# Fitting a helical minibinder to a DUF541 protein

A binder facing a mixed surface has to cover greasy side chains while finding partners for the charges and backbone groups it buries alongside them. That was the problem posed by a DUF541 domain-containing protein from Bacillaceae, whose site spans helix, strands and loops. All structures and binding outcomes described here came from computation, not experiment.

Target sequence: MVYYRNVLPMRNANVLTVFGEGKVHVEPNLAFITIGIVRENKNLQTAQAENSVASNNVIQALLALGINPNHIRTVEYRIDNVYDFVDGKQIFRAYEVRHLLEVRVENIGQIGLVVDTAVAQGANIIFNIRFDTSNRSAKYHEALTLALSDAHAKARTITNGLGVVFQLIPIEITETRQGVVPVPYQTFTLEKVAGASTPIEPGTLQIEASLIAKFLY

Starting binder, 92 residues: MFNEMELWEIHKELRSILSQLKGNPSAKERKKLKKKFKKAAKKYKKQAKAFADETAKYKDNKLYALKAYVYKKQLKILKKLMKKIQKFLKKA

A model of the two together, with the target as the first chain:
């Protein structure tokens, strides 16, 4: 490394700034779904016992399908009072016990079996299915490699059009997507709140990276 | 527009209606519950229609097929609950 010849400032040097994008398509290998057990009873202990029995039956059946115990998580356990309104008065009617489980499914083709098994064992809430990939970080690094290649291709296209060469090593790189990658969405929930209908893309995940590169020419 | 969170709200409404019907309400209260049920059934029909439209739009999407199976199960759970309520409303 030459000591001072590479140090800024670069007096009015020709600098080319390009935006590089990289996209990697992957098949998802993970799914998440929320499975709920709701029971009501005038007697709290009965409602809790009924919920506990059903929840345990669901969990045991999912374990029997080969789901790892660490991939079944309670995400909500809640007891609410249920009231009736009679002649404008709020009258206590029952306790509602709600137990929500988030289940990670590593064989996404099993999702239907998981849901059917849970319902057969007493689950009565099913929602929030989403897909993911277990190798997200590795795929993001692949996308970064493509983004850099894209930036070089753009720099070459522009400098070829000018009839000049450029220095292949950038003087500056800025990563513009900080580890957050799109996955196939449960985003229709968010977009429905916004009032928009958004089409679901074809059957793969897309992981994107982008960067800004500056080159001397 | 199909909204999964709307299905959960409909489920809560239907469970509340069924719970109250099991308490042997008065004729006046049964009429109010029947009106609430008709309202929830309309919301269900709207969501079932939106789901059918969405399913037709994404017919060939493999990930959507898995989602659709899940949503179909949720709609079936709601329909079963609605049938229970209808039985209680078919009273005297």
């Amino acid at each position: 490394m030459v000591y001072y010849r590479n140090v800024l400032p670069m007096r009015n040097a020709n600098v080319l700034t390009v935006f590089g994008e990289g996209k990697v398509h992957v098949e998802p290998n993970l799914a998440f779904i929320t499975i709920g057990i709701v029971r009501e009873n005038k007697n709290l202990q009965t409602a809790q016992a009924e919920n506990s029995v059903a929840s345990n039956n669901v969990i045991q059946a999912l374990l029997a399908l080969g789901i790892n115990p660490n991939h079944i998580r309670t995400v909500e356990y809640r007891i609410d009072n249920v009231y009736d309104f009679v002649d404008g008065k709020q009258i206590f009617r029952a306790y509602e016990v709600r137990h929500l489980l988030e289940v990670r499914v590593e064989n996404i083709g099993q999702i239907g079996l998981v849901v059917d098994t849970a319902v057969a064992q007493g689950a009565n809430i099913i929602f929030n299915i989403r897909f993911d990939t277990s190798n997200r970080s590795a795929k993001y690094h692949e996308a970064l490699t493509l983004a850099l290649s894209d930036a070089h291709a753009k720099a070459r296209t522009i400098t070829n059009g000018l009839g000049v060469v450029f220095q292949l090593i950038p003087i500056e790189i800025t990563e513009t997507r900080q580890g957050v990658v799109p996955v196939p969405y449960q985003t229709f929930t968010l977009e429905k709140v916004a009032g928009a209908s958004t089409p679901i893309e074809p059957g793969t995940l897309q992981i994107e990276a982008s960067l800004i590169a500056k080159f001397l020419y | 527009m199909f909204n999964e969170m709307e299905l959960w709200e409909i489920h809560k409404e239907l469970r509340s209606i069924l719970s109250q019907l099991k308490g042997n309400p008065s004729a006046k209260e049964r009429k109010k519950l029947k009106k609430k049920f008709k309202k929830a059934a309309k919301k269900y029909k709207k969501q079932a229609k939106a789901f059918a439209d969405e399913t037709a739009k994404y017919k060939d999407n493999k990930l959507y097929a898995l989602k659709a199976y899940v949503y179909k199960k949720q709609l079936k759970i709601l329909k079963k609950l609605m049938k229970k309520i209808q039985k209680f409303l078919k009273k005297a």

The binder initially engaged the target through its first and third helices. Helix 1 lay against strand residues including V38, I125 and F127, while helix 3 covered a hydrophobic patch around target I111, I129 and F131. Each variant was made from the running best and compared with it. Swaps always refer to binder residues.

## 1. V70G

With V70G, the modelled interface improved. The valine in helix 3 had packed against target I33, I111 and I129, whereas glycine only grazed V115, I126 and I129. The binder shifted: its Y71 gained a hydrogen bond to the target's I129 backbone, and its W8 reached target R98. Glycine usually costs helix stability, but removing the side chain may have allowed a better seating. This variant became the running best.

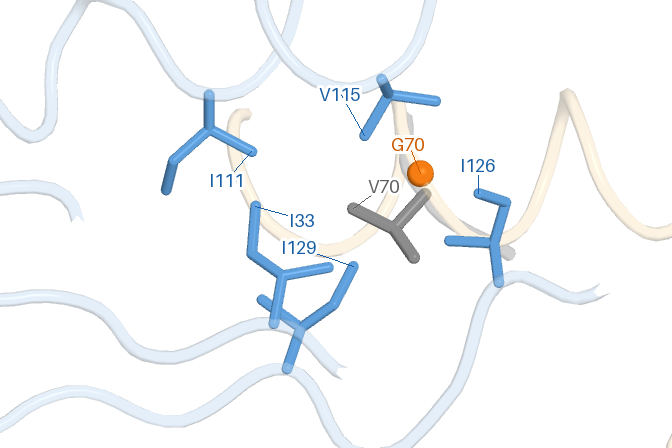
V70G near target I33, I111 and I129, with the old side chain in gray, the new residue in orange and target residues in blue. Here and below, any dashes link polar atoms that lie close in one sampled model; the text goes by what most predictions agree on, which may be fewer bonds.

## 2. S16D + E29I

S16D + E29I left predicted affinity about the same. In helix 1, aspartate turned a glancing contact with target R93 into a salt bridge, while position 29 had no steady partner before or after. Binder Y71 lost its hold on target I129, perhaps offsetting the new charge pair. Neither swap was kept.

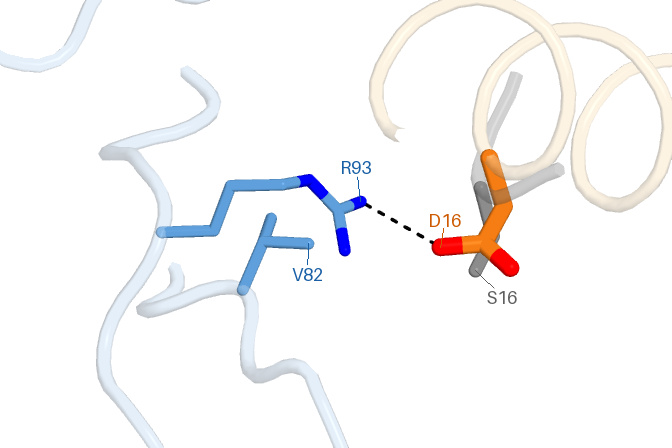
S16D beside target V82 and R93.

## 3. S19Y + Y64K

S19Y + Y64K scored below the running best. Serine in helix 1 had hydrogen-bonded to target R93; tyrosine instead packed against K42, R93 and A94. In helix 3, lysine gave up Y64's packing on target Y185 and only brushed F188 and V193. The pose moved, and either lost interaction could have contributed.

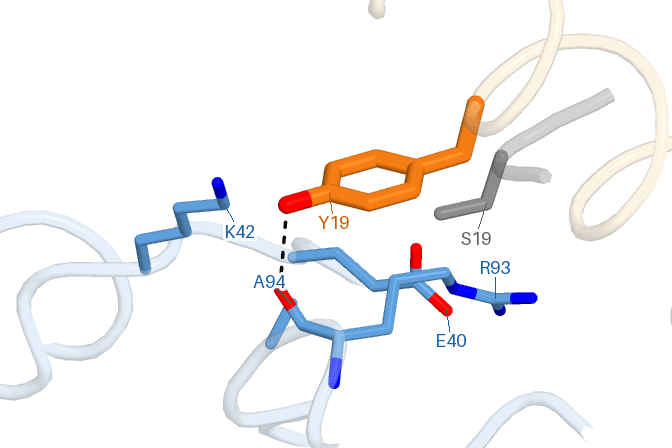
S19Y among target E40, K42, R93 and A94.

## 4. R15D + G70L

Predicted binding was far weaker with R15D + G70L. Arginine in helix 1 had packed on target V38 and formed a salt bridge with E96, and the short, acidic aspartate did neither. Leucine packed against target I111, V115 and I129, but the binder shifted and its Y71 lost the bond to the I129 backbone. Both a broken charge pair and renewed crowding were plausible causes.

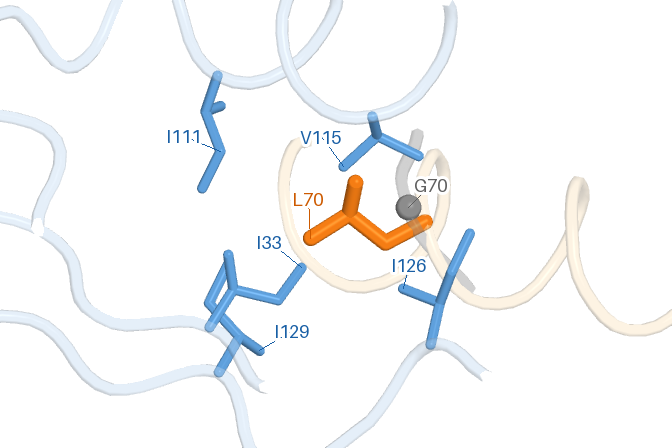
G70L facing target I111, V115 and I129.

## 5. Q74I

Q74I was predicted to diminish binding. The glutamine in helix 3 had hydrogen-bonded to the backbone of target I126. Isoleucine packed against that residue but had no polar group to offer it, and binder Y71 also lost contact with target I129. This single swap suggested that the strand's backbone needed a polar partner despite its greasy side chains.

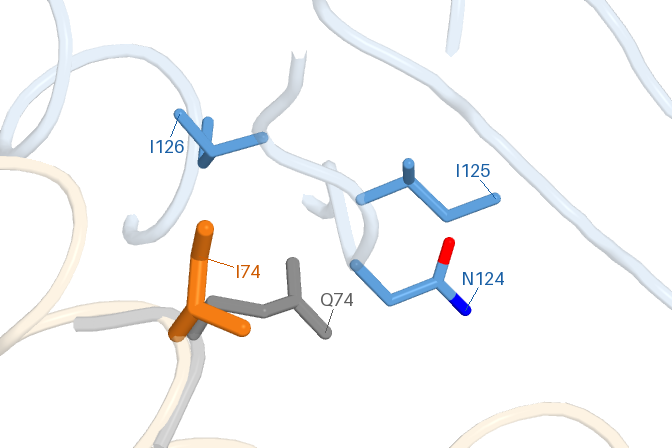
Q74I alongside target N124, I125 and I126.

## 6. R15M + Y58N

The modelled interface deteriorated with R15M + Y58N. Methionine, though long and flexible, kept neither arginine's packing on target V38 nor its salt bridge to E96. In a binder loop, asparagine exchanged tyrosine's packing on target Y185 for a hydrogen bond to the Q186 backbone. The lost charge pair was a likely cost, but the swaps could not be judged separately.

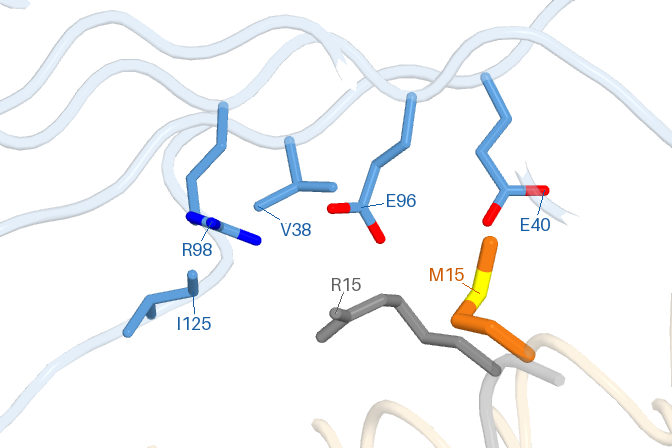
R15M near target V38, E40 and E96.

## 7. E4Q

E4Q scored level with the running best. Near the start of helix 1, glutamine preserved the hydrogen bond to the target's N128 backbone, although glutamate's packing on F127 disappeared. Hydrogen bonding here apparently did not require a negative charge. The swap was not adopted.

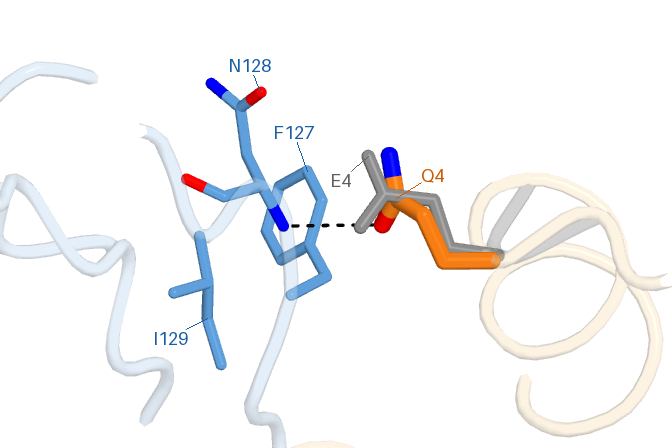
E4Q next to target F127, N128 and I129.

## 8. N61P + L63M

Predicted affinity was lower for N61P + L63M. Loop residue 61 went from packing on target Y185 to packing on P202, while methionine in helix 3 kept leucine's partners, target P28, F131 and G203. The pose shifted, and binder L66 lost target F131. Proline restricts the backbone and may have redirected the loop, though its effect was not isolated.

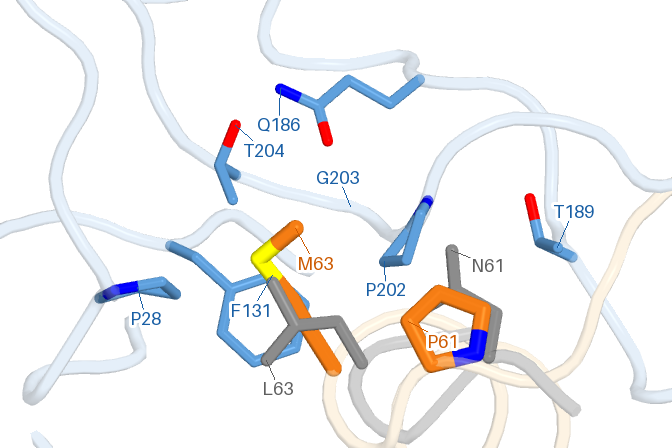
N61P + L63M with target P28, F131, P202 and G203.

## 9. Q74L

Q74L gave weaker predicted binding. Leucine lost glutamine's hydrogen bond to the target's I126 backbone and made only faint contact with N124 and I126. Binder Y71 again let go of target I129. Since two differently shaped hydrocarbons both fell short, the missing amide seemed a better explanation than branching.

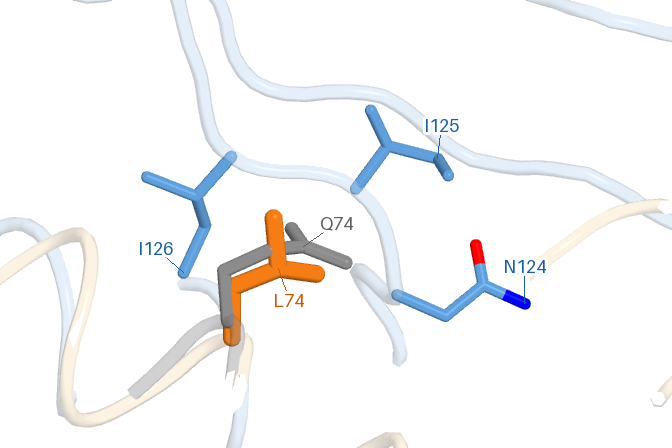
Q74L beside target N124, I125 and I126.

## 10. L63N

For L63N, predicted binding was essentially unchanged. Asparagine retained leucine's contacts with target P28, F131 and G203 and added a hydrogen bond to the G203 backbone. Meanwhile, binder L66 lost its packing on target I111 and F131. Polar gains may have balanced hydrophobic losses, and the running best kept leucine.

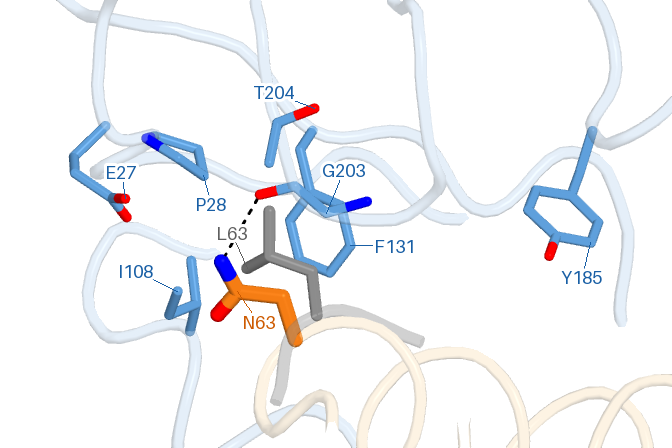
L63N near target P28, F131 and G203.

## 11. L66I + K73F

L66I + K73F scored far below the running best. Both positions lay in helix 3. Isoleucine kept leucine's contacts with target I108, I111 and F131. Phenylalanine packed on target V115, D116 and V119 but removed lysine's salt bridge to D116, and the pose changed. Covering a carboxylate with an uncharged ring was probably costly, although isoleucine's branching close to the backbone could also have disturbed the helix.

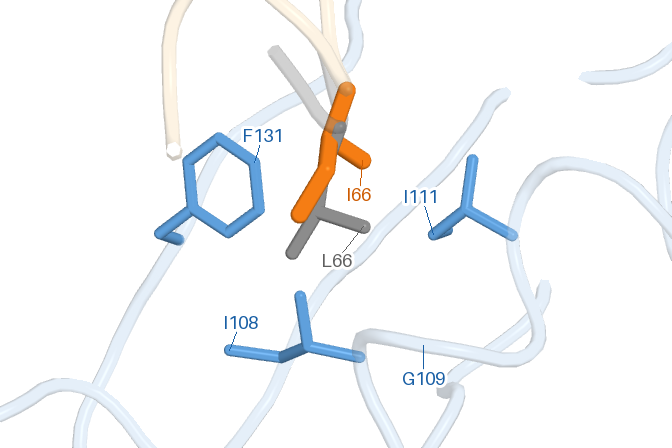
L66I against target I108, I111 and F131.

## 12. Q20D + I77V

Q20D + I77V was predicted to diminish binding. Glutamine in helix 1 had rested on target D84; aspartate gained a salt bridge to R93 but placed a like charge beside D84. In helix 3, the shorter valine kept target N124 and lost V119. Repulsion, reduced packing or both may have outweighed the new bridge.

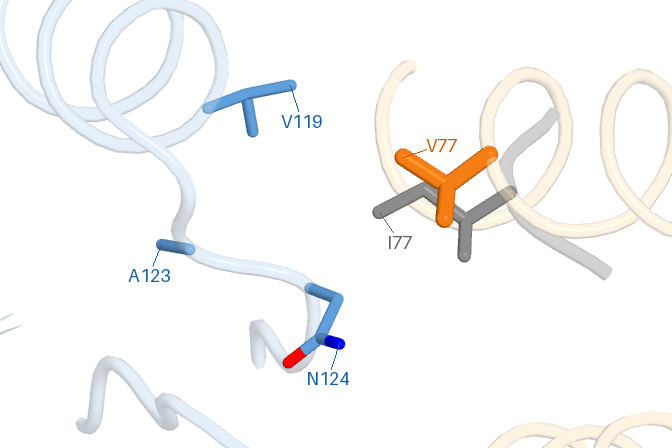
I77V near target V119, A123 and N124.

## 13. S16A + F51L

S16A + F51L was predicted to boost binding. Alanine, like serine, only skimmed target R93, and position 51 in helix 2 had no steady target contact with either side chain. Binder Y71 gained a hydrogen bond to the target's N128 backbone. The swapped residues' own contacts did not explain the result; alanine's preference for helices or altered packing within the binder might have helped. Both swaps joined V70G in the running best.

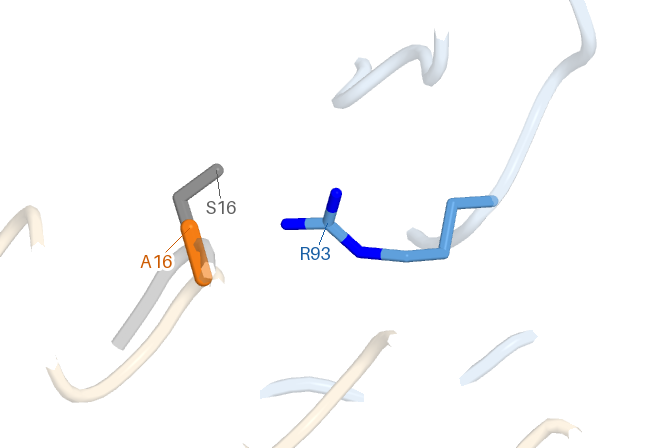
S16A beside target R93.

## 14. L63M + K67Q

The modelled interface held steady with L63M + K67Q. Methionine kept leucine's partners and reached target T204 and L205 as well. Glutamine, also in helix 3, still packed on target I129 and F131 but traded lysine's salt bridge with E201 for a hydrogen bond to the I129 backbone. Binder Y71 lost its bond to target N128. These exchanges apparently cancelled, and neither swap was retained.

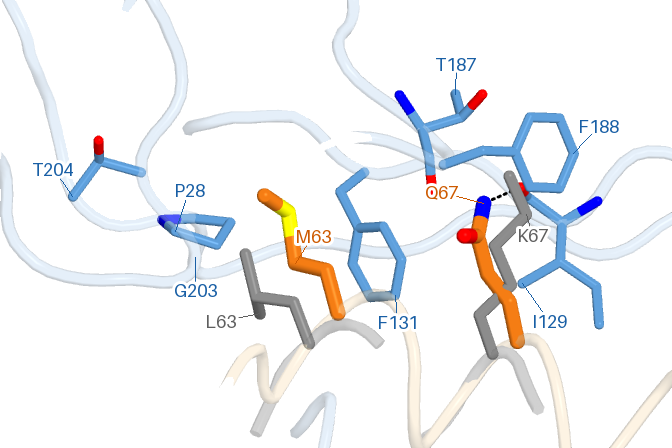
L63M + K67Q around target P28, I129, F131 and T204.

## 15. Y69E + I77L

Y69E + I77L lowered predicted affinity. Tyrosine in helix 3 had packed on target G112 and D116 and hydrogen-bonded to the latter. Glutamate kept only G112, while leucine preserved isoleucine's contacts with target V119 and N124. Replacing an aspartate's hydrogen-bond donor with another acid seemed the likelier cause, though the leucine could have contributed.

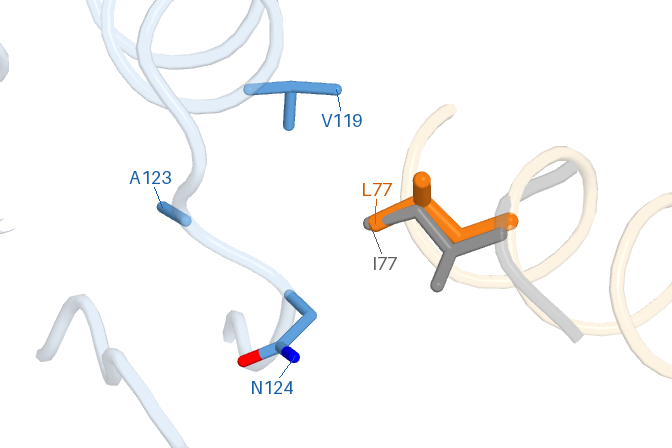
I77L next to target V119, A123 and N124.

## 16. R15D + E54F

The modelled interface deteriorated sharply with R15D + E54F. Aspartate again lost arginine's contacts with target V38 and E96. Phenylalanine gave position 54 in helix 2 a new contact with target F188, but the pose shifted and binder K12 came close to the like-charged target R98. The added aromatic packing did not rescue the pair.

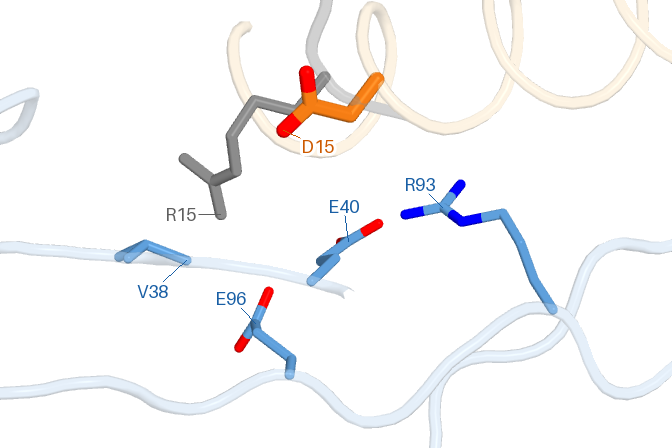
R15D among target V38, E40, R93 and E96.

## 17. R15L + L63V

Predicted binding was much weaker for R15L + L63V. Leucine at 15 neither paired with target E96 nor preserved packing on V38. Valine kept the contacts with target P28, F131 and G203, but binder W8 lost target F127 and binder L66 lost target F131. The recurring decline whenever arginine was replaced pointed to its importance, although a second swap always accompanied it.

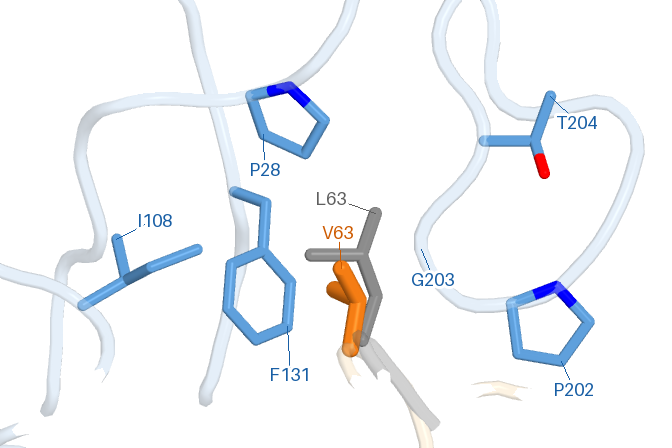
L63V near target P28, F131 and G203.

## What this target wants

The best design overall was variant 13, carrying S16A, F51L and V70G. It scored far above the start, and its interface was predicted with confidence.

Final binder: MFNEMELWEIHKELRAILSQLKGNPSAKERKKLKKKFKKAAKKYKKQAKALADETAKYKDNKLYALKAYGYKKQLKILKKLMKKIQKFLKKA

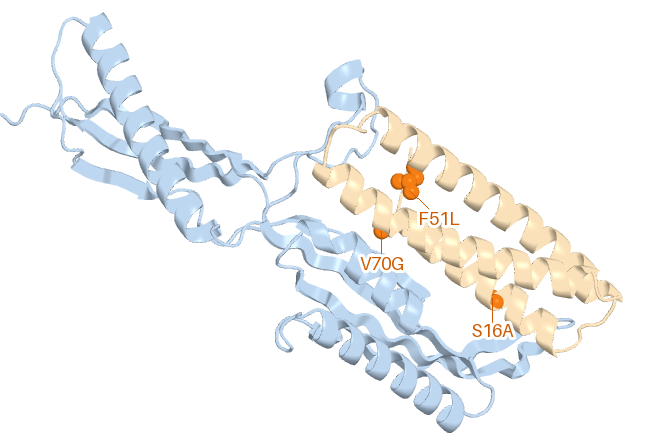
The final complex, with the target in pale blue, the binder in pale orange and side chains that differ from the start as orange spheres.

The predictions favored hydrophobic packing bordered by well-matched polar groups. Binder W8 covered target L100, I125 and F127, while binder L63, L66 and I77 lay against the surface spanning target F131, I111 and V119. Binder Y71 combined ring packing with hydrogen bonds to the target's N128 and I129 backbone. The clearest preferences, each resting on single swaps, were glycine over valine at binder position 70 and glutamine over hydrocarbons at 74, facing the target's I126 backbone.

Paired swaps suggested keeping long, positive side chains at binder positions 15 and 73, opposite target E96 and D116. They also supported tyrosine at 69, donating a hydrogen bond to target D116, and a small hydrogen-bonding residue at 19, beside target R93. Binder positions 4, 63 and 67 tolerated some alternatives, and A16 and L51 were favored as a pair.

The modelled results argued against adding bulk at binder position 70, placing acids near target D84, D116 or E96, and giving up a matched hydrogen bond or salt bridge for hydrophobic contact alone.